A binder for this site on thioredoxin from Polyporaceae has a mixed surface to match: an exposed tryptophan with isoleucines nearby, a cluster of aspartates, and a loop presenting an arginine and open backbone. The binder is a nanobody, numbered sequentially along its chain, as is the target. All structures and binding effects here are computed and would need confirming by experiment.

Target: MVVKAISGIEEYHSIINSDKVVLVEFWAQWCGPCRVMSPVFENMSNGTNGIQFFKVNIDDEDAISGEIGVRSIPMFVAFQHGRKIDQFIGASPPGLETLIHKVKASA

Starting binder: DVQLVESGGGLVQPGGSLRLSCAASESISRFSYMAWYRQGPGEQRELVAVIMRDGETFYADSVKGRFTISRDNAKNMVYLLMSNLRPEDTAVYYCNRGRRGPWGQGTQVTVSS

Predicted complex (target, then binder):
């Protein structure tokens, strides 16, 4: 499954208001740890059903990152029905895998 | 919507130091990051340094170890301390909260003997 980039605050709101669990990576090109984790995130999207995977480039989307309150990247946030249900911050594949398992069990 | 005013540029010899300042019209503590960019003659604007809301910093490889970004949230100021300056650091320097406009006028840094 291809991880789609979110563009603009209106699309962001539409996406996170889904009945399905939505998982979003907050990243930037200048972030070395993000360059490590973005391929991991995309690979896990190919192996995971029932969760929709998206990404937000905080360098392009200051309104989105401001609304969710990004303080550090990479940041992975799970949403459902417009609410944040869980998150993981950092460049740890096991940490991201744990987040995915947790939110998939709740889906 | 946010106005950014850069200052502190000038002419400096190779090996010299400068401190650039960026004054913001709104509280910078609410942005996910602040950054410095630069644009040399005939070149595209490039990222120089980033300071995240949590204080973590990132630097372009070309300036790592020589430049230090910092901020003062109470004064709505962002700084770039530039040390051991080289001719290739010659550029107009800009601050912003992302790579999209609007941009300030910038401050010229010229490194020449």
């Amino acid at each position: 499954m291809v991880v789609k980039a979110i563009s603009g605050i209106e699309e962001y709101h539409s996406i996170i208001n889904s009945d399905k669990v939505v998982l979003v990576e907050f990243w930037a090109q200048w972030c070395g740890p993000c360059r490590v984790m973005s391929p991991v995130f995309e690979n896990m999207s190919n192996g995971t059903n029932g969760i929709q995977f998206f990404k937000v480039n905080i360098d392009d989307e200051d309104a989105i990152s401001g609304e969710i309150g990004v303080r550090s990247i990479p940041m992975f946030v799970a949403f459902q029905h417009g609410r944040k249900i869980d998150q993981f911050i950092g460049a740890s594949p096991p940490g991201l895998e744990t987040l995915i398992h947790k939110v998939k069990a709740s889906a | 919507d946010v106005q950014l005013v850069e200052s502190g540029g000038g002419l400096v010899q190779p090996g010299g130091s400068l401190r650039l300042s960026c004054a913001a019209s709104e509280s910078i503590s609410r942005f996910s990051y602040m950054a410095w960019y630069r644009q040399g003659p005939g070149e595209q604007r490039e990222l120089v340094a980033v300071i995240m809301r949590d204080g973590e910093t990132f630097y372009a490889d070309s300036v790592k170890g020589r430049f230090t970004i910092s901020r003062d949230n109470a004064k709505n100021m962002v700084y770039l301390l530039m040390s051991n300056l080289r001719p290739e650091d010659t550029a107009v320097y800009y601050c912003n909260r992302g790579r999209r406009g609007p941009w300030g006028q910038g401050t010229q840094v010229t490194v020449s003997s």

The first design makes the binder mutations R53->A/R97->K/R99->Y. R53 in CDR2 lies against target R71, while R97 and R99 in CDR3 form salt bridges with target D62 and D60. The variant is predicted to engage the target far less strongly than the starting binder. A53 still touches R71 and K97 keeps its bridge, but Y99 cannot pair with D60, a plausible cost that the combination does not isolate.

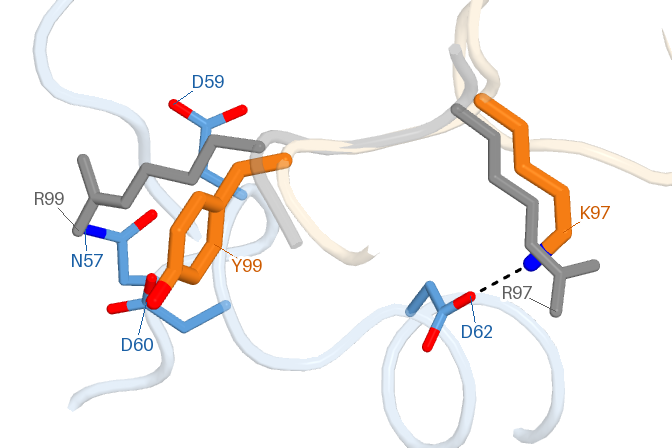
R99->Y and R97->K beside target D59, D60 and D62, with old side chains gray, new ones orange and target residues blue. Only one of the repeated predictions is pictured each time, with dashes for its possible hydrogen bonds; the text follows the consensus of the predictions, so the two can differ.

D54->Y replaces a CDR2 residue that hydrogen-bonds to target S72 and, backbone to backbone, to R71. This variant is a worse predicted binder than the starting one. Y54 touches R71 but loses those bonds, and binder R53 loses its packing, suggesting that the ring is too bulky here.

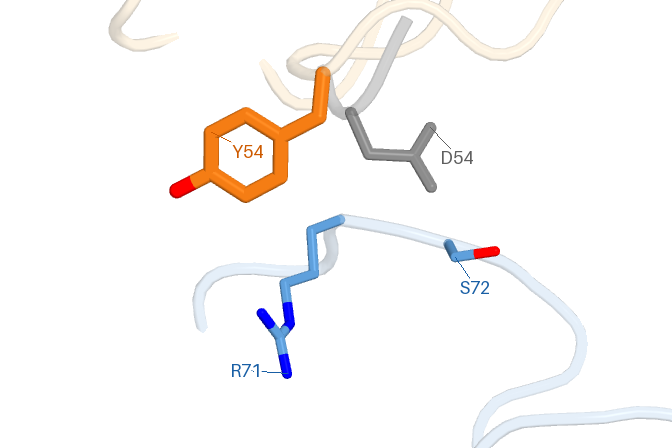
D54->Y beside target R71 and S72.

F58->Y adds a hydroxyl to the CDR2 ring resting on target W30 and C31. The modeled complex suggests that binding hardly changes. Tyrosine makes the same contacts, so the hydroxyl apparently adds little, and F58 stays.

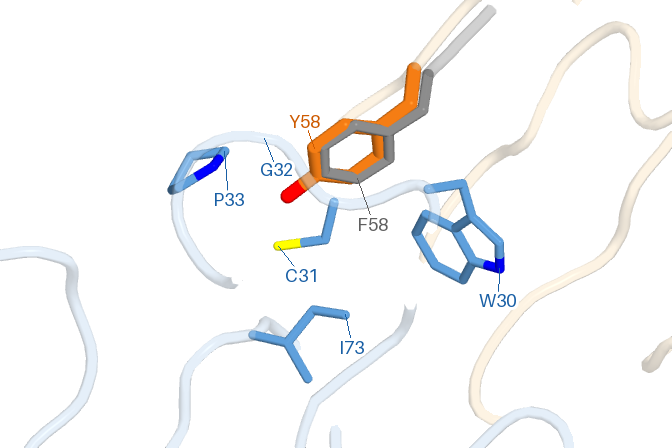
F58->Y beside target W30, C31 and I73.

S32->D/R97->S alters the CDR1 serine that hydrogen-bonds to target S65 and the V70 backbone, along with the arginine paired with D62. These mutations should make predicted binding much weaker. No reliable binding arrangement emerges. Adding an acid while removing a base probably suits the acidic patch poorly.

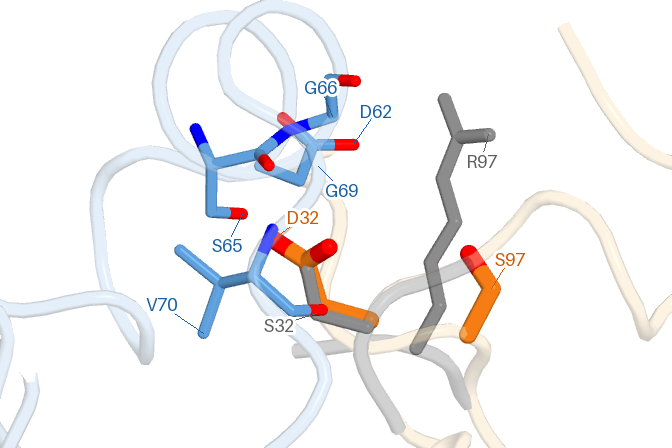
S32->D/R97->S, laid onto the earlier design's pose, near target D62, S65 and V70.

S32->H/R53->F/R100->D changes that serine, the arginine against target R71, and a CDR3 arginine touching D60. Given these mutations, the model expects greatly diminished binding. The binder's placement is uncertain, so crowding at 32 and repulsion between D100 and target D60 are only possibilities.

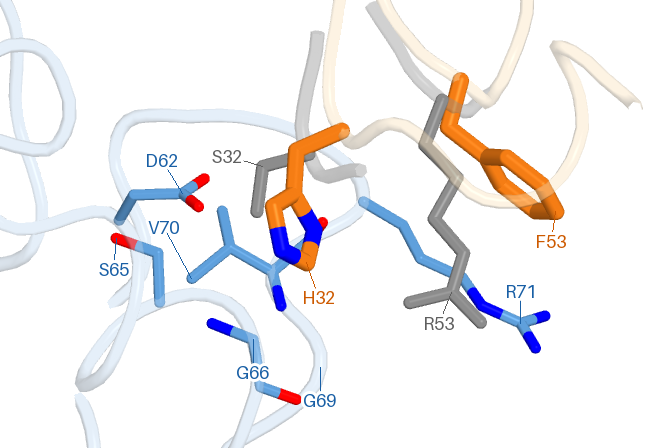
S32->H and R53->F near target S65, V70 and R71.

S32->F changes only the serine bonded to target S65 and V70. The variant is predicted to engage the target far less strongly than the starting binder. It finds no dependable pose, probably because a large ring neither fits the serine's space nor replaces its hydrogen bonds.

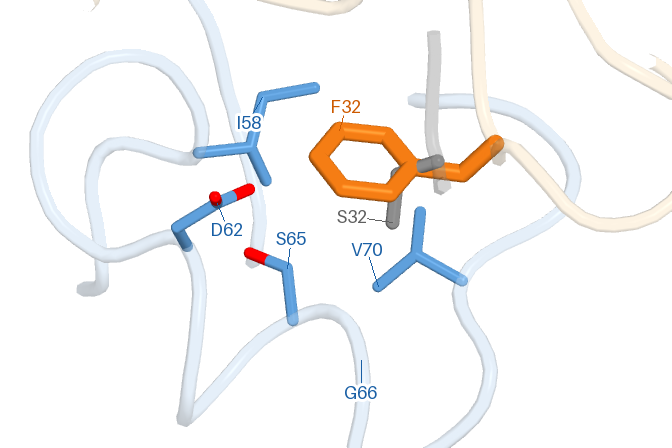
S32->F near target S65, G66 and V70.

E56->Q neutralizes a CDR2 glutamate that only grazes target S72. The variant is a better predicted binder and becomes the best design so far. Q56 hydrogen-bonds to S72 and the I73 backbone, and binder M52 gains contact with R71. The amide can donate hydrogen bonds as well as accept them, which likely suits this loop.

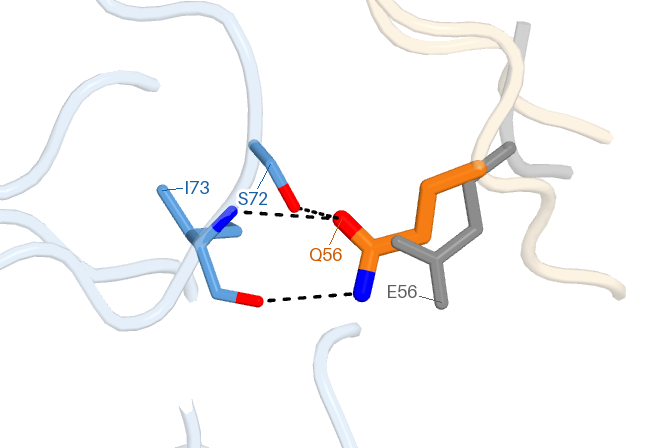
E56->Q beside target S72 and I73.

S32->Y/R100->L replaces the serine bonded to target S65 and V70 and an arginine that now just brushes D60. The modeled complex suggests much looser binding than in the best design so far. No trustworthy pose results. Bulk at 32 is again a suspect, though the leucine may contribute.

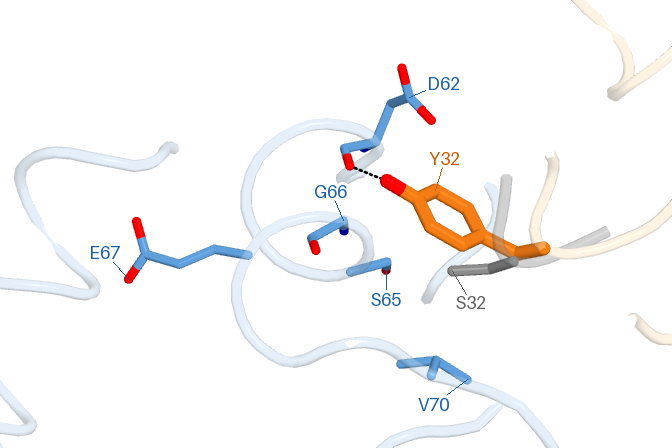
S32->Y near target S65, G66 and V70.

R53->H/F58->M changes the residues lying against target R71 and against W30 and C31. Together they should make predicted binding much weaker. Both replacements keep those partners, but binder M52 loses R71 and Q56 loses its bond to I73. Flexible methionine may support CDR2 less well than a ring, although neither mutation is tested alone.

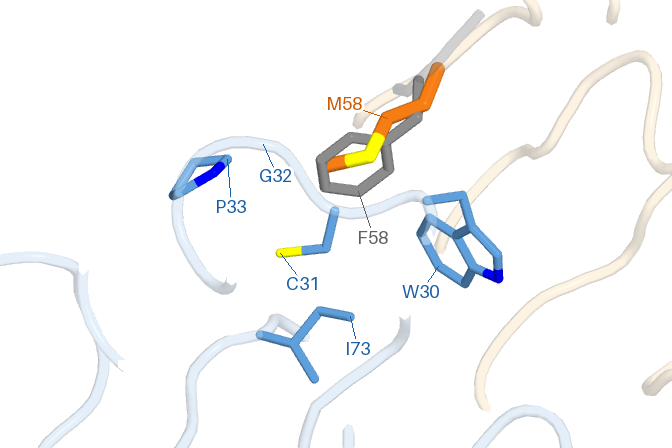
F58->M beside target W30, C31 and I73.

Y33->F/G98->S/G101->P changes a CDR1 tyrosine that contacts target W30 and I58 and hydrogen-bonds to D59, plus two CDR3 glycines without lasting target contact. The model expects improved binding, and all three mutations join Q56 in the best design so far. F33 keeps the packing, S98 touches D62, and P101 makes no steady contact. Target D59 gains hydrogen bonds from binder Y37 and the R99 backbone, though its bridge to R99 goes, as do the M52–R71 and Q56–I73 contacts. New partners for D59 and a stiffer CDR3 could both help.

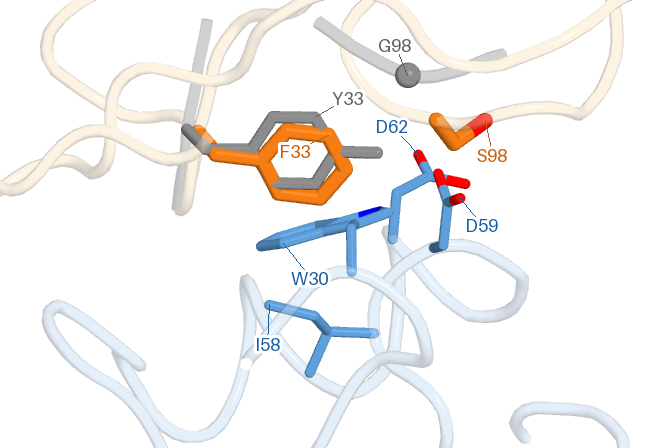
Y33->F and G98->S beside target W30, I58, D59 and D62.

R53->D/R99->G replaces the arginine against target R71 and the one that holds D59 by its backbone and bridges to D60. The variant is predicted to engage the target far less strongly than the best design so far. It has no reliable pose. D53 could in principle attract R71, so losing the bridge and loosening CDR3 seems the likelier cause.

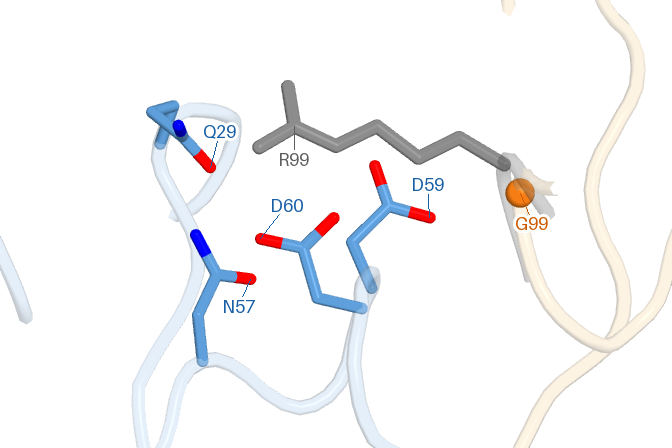
R99->G, laid onto the earlier design's pose, near target D59 and D60.

S32->A/S98->D changes the serine bonded to target S65 and V70 and the serine touching D62. This is a far worse predicted binder than the best design so far. A32 touches V70 without hydrogen bonding, D98 brings negative charge close to D62, and binder R100 loses a bridge to D60. Both the missing hydroxyl and the repulsion probably count.

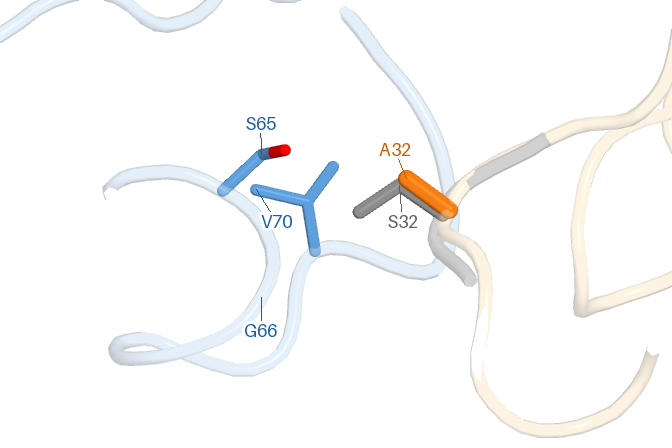
S32->A beside target S65, G66 and V70.

R99->F changes only the arginine that contacts target D59 and bridges to D60. The modeled complex suggests much looser binding. F99 retains the backbone bonds to D59, but neither it nor binder R100 now forms a salt bridge with D60. New hydrogen bonds from binder S32 and R100 apparently cannot make up for that charge pairing.

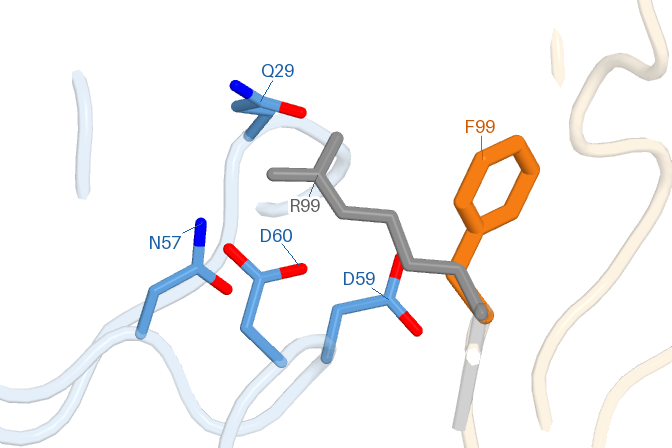
R99->F beside target D59 and D60.

S32->Y/R97->K/S98->D alters the serine at target S65 and V70 and both binder residues touching D62. These mutations should make predicted binding much weaker. Y32 bonds to D62 but leaves V70, K97 has no steady partner, and D98 faces a like charge. Despite some gains elsewhere, binder F33 and Y37 lose D59, suggesting a broadly disturbed fit to the acidic patch.

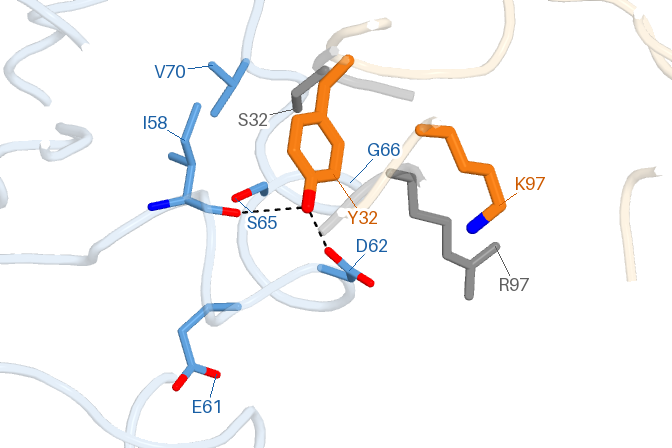
S32->Y and R97->K near target D62, S65 and V70.

D54->S/T57->L changes the aspartate bonded to target R71 and S72 and a CDR2 threonine with no stable target contact. Given this pair, the model expects improved binding, making it the best design so far. S54 keeps the hydrogen bonds and adds one to the R71 backbone. Binder M52 regains R71, Q56 regains I73, and S32 bonds to the S65 backbone. The small hydroxyl probably fits the loop more closely, though L57, still without steady contact, may help indirectly.

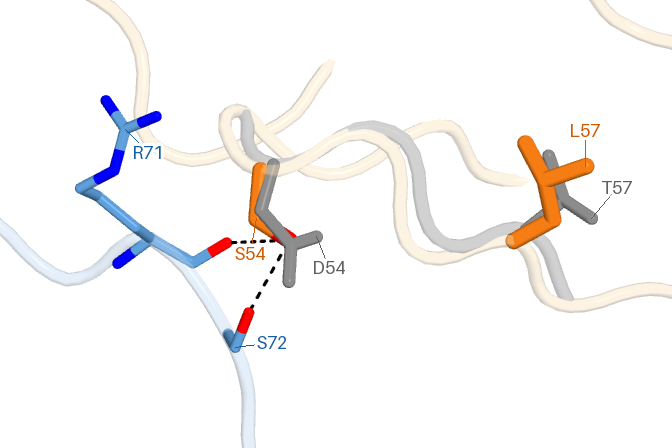
D54->S/T57->L near target R71 and S72.

R53->H/R100->N replaces the arginine beside target R71 and one bridging to D60. The variant is predicted to engage the target about as strongly as the best design so far, and is not carried forward. H53 hydrogen-bonds to R71, N100 to D62 and the D60 backbone, and binder S98 to D62, perhaps offsetting the lost bridge. Tolerance of H53 here casts more suspicion on the earlier F58->M, though the backgrounds differ.

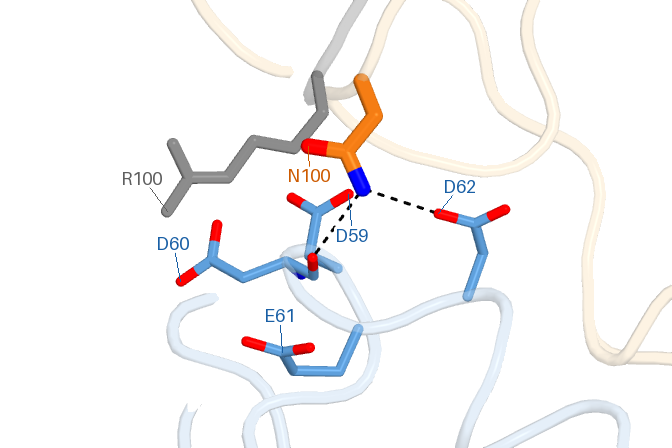
R100->N beside target D60 and D62.

S32->D/M52->F/S98->K changes the serine at target S65 and V70, the CDR2 methionine spanning W30, I58 and R71 through I73, and the serine touching D62. The variant is a far worse predicted binder than the best design so far. F52 keeps the same partners and K98 bridges to D62, but D32 loses the bonds to the target backbone, and binder F33, Y37 and R99 lose contacts with D59. Aspartate's inability to donate hydrogen bonds may be part of the cause.

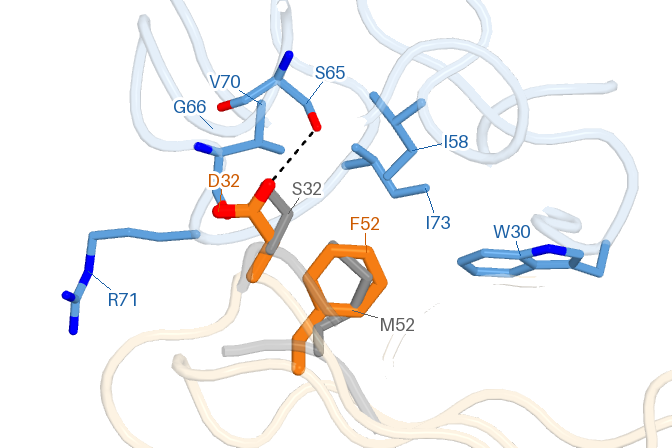
M52->F and S32->D beside target W30, I58, S65 and V70.

The best design overall carries Y33->F/D54->S/E56->Q/T57->L/G98->S/G101->P. It has a confidently modeled interface and is predicted to bind far better than the starting binder.

Final binder: DVQLVESGGGLVQPGGSLRLSCAASESISRFSFMAWYRQGPGEQRELVAVIMRSGQLFYADSVKGRFTISRDNAKNMVYLLMSNLRPEDTAVYYCNRSRRPPWGQGTQVTVSS

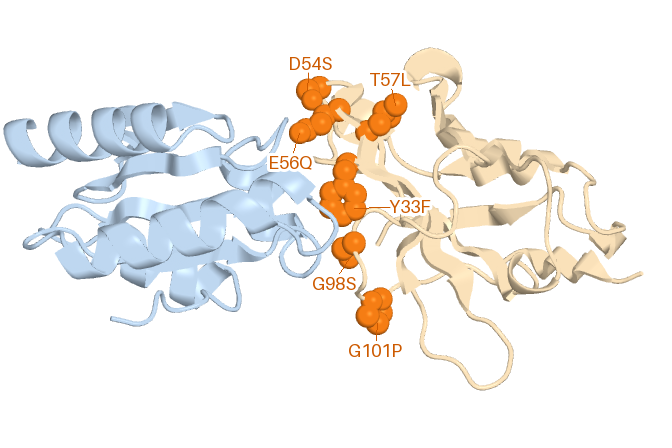
The final complex, with the target pale blue, the binder pale orange and side chains that differ from the start as orange spheres.

The predictions favor a nonpolar surround for target W30, supplied by binder F33, L47, V50, M52 and an aromatic ring at 58, either phenylalanine or tyrosine. Along target R71 to I73, they favor neutral hydrogen-bonding residues, with a small serine at binder 54 and glutamine at 56. Against the aspartates they favor binder R99 facing D60 and R97 facing D62, with Y37 and the R99 backbone holding D59. Binder positions 53 and 100 look more adaptable, accepting histidine and asparagine together.

They also favor keeping binder S32, whose small hydroxyl reaches target S65 and the V70 backbone. Every design replacing it fares far worse, although only phenylalanine is tested alone. The changes to avoid are bulky rings at binder 32 or 54, loss of the positive charge at 99 and, on the evidence of combined mutations only, acids at 98 or 100 facing the target's aspartates.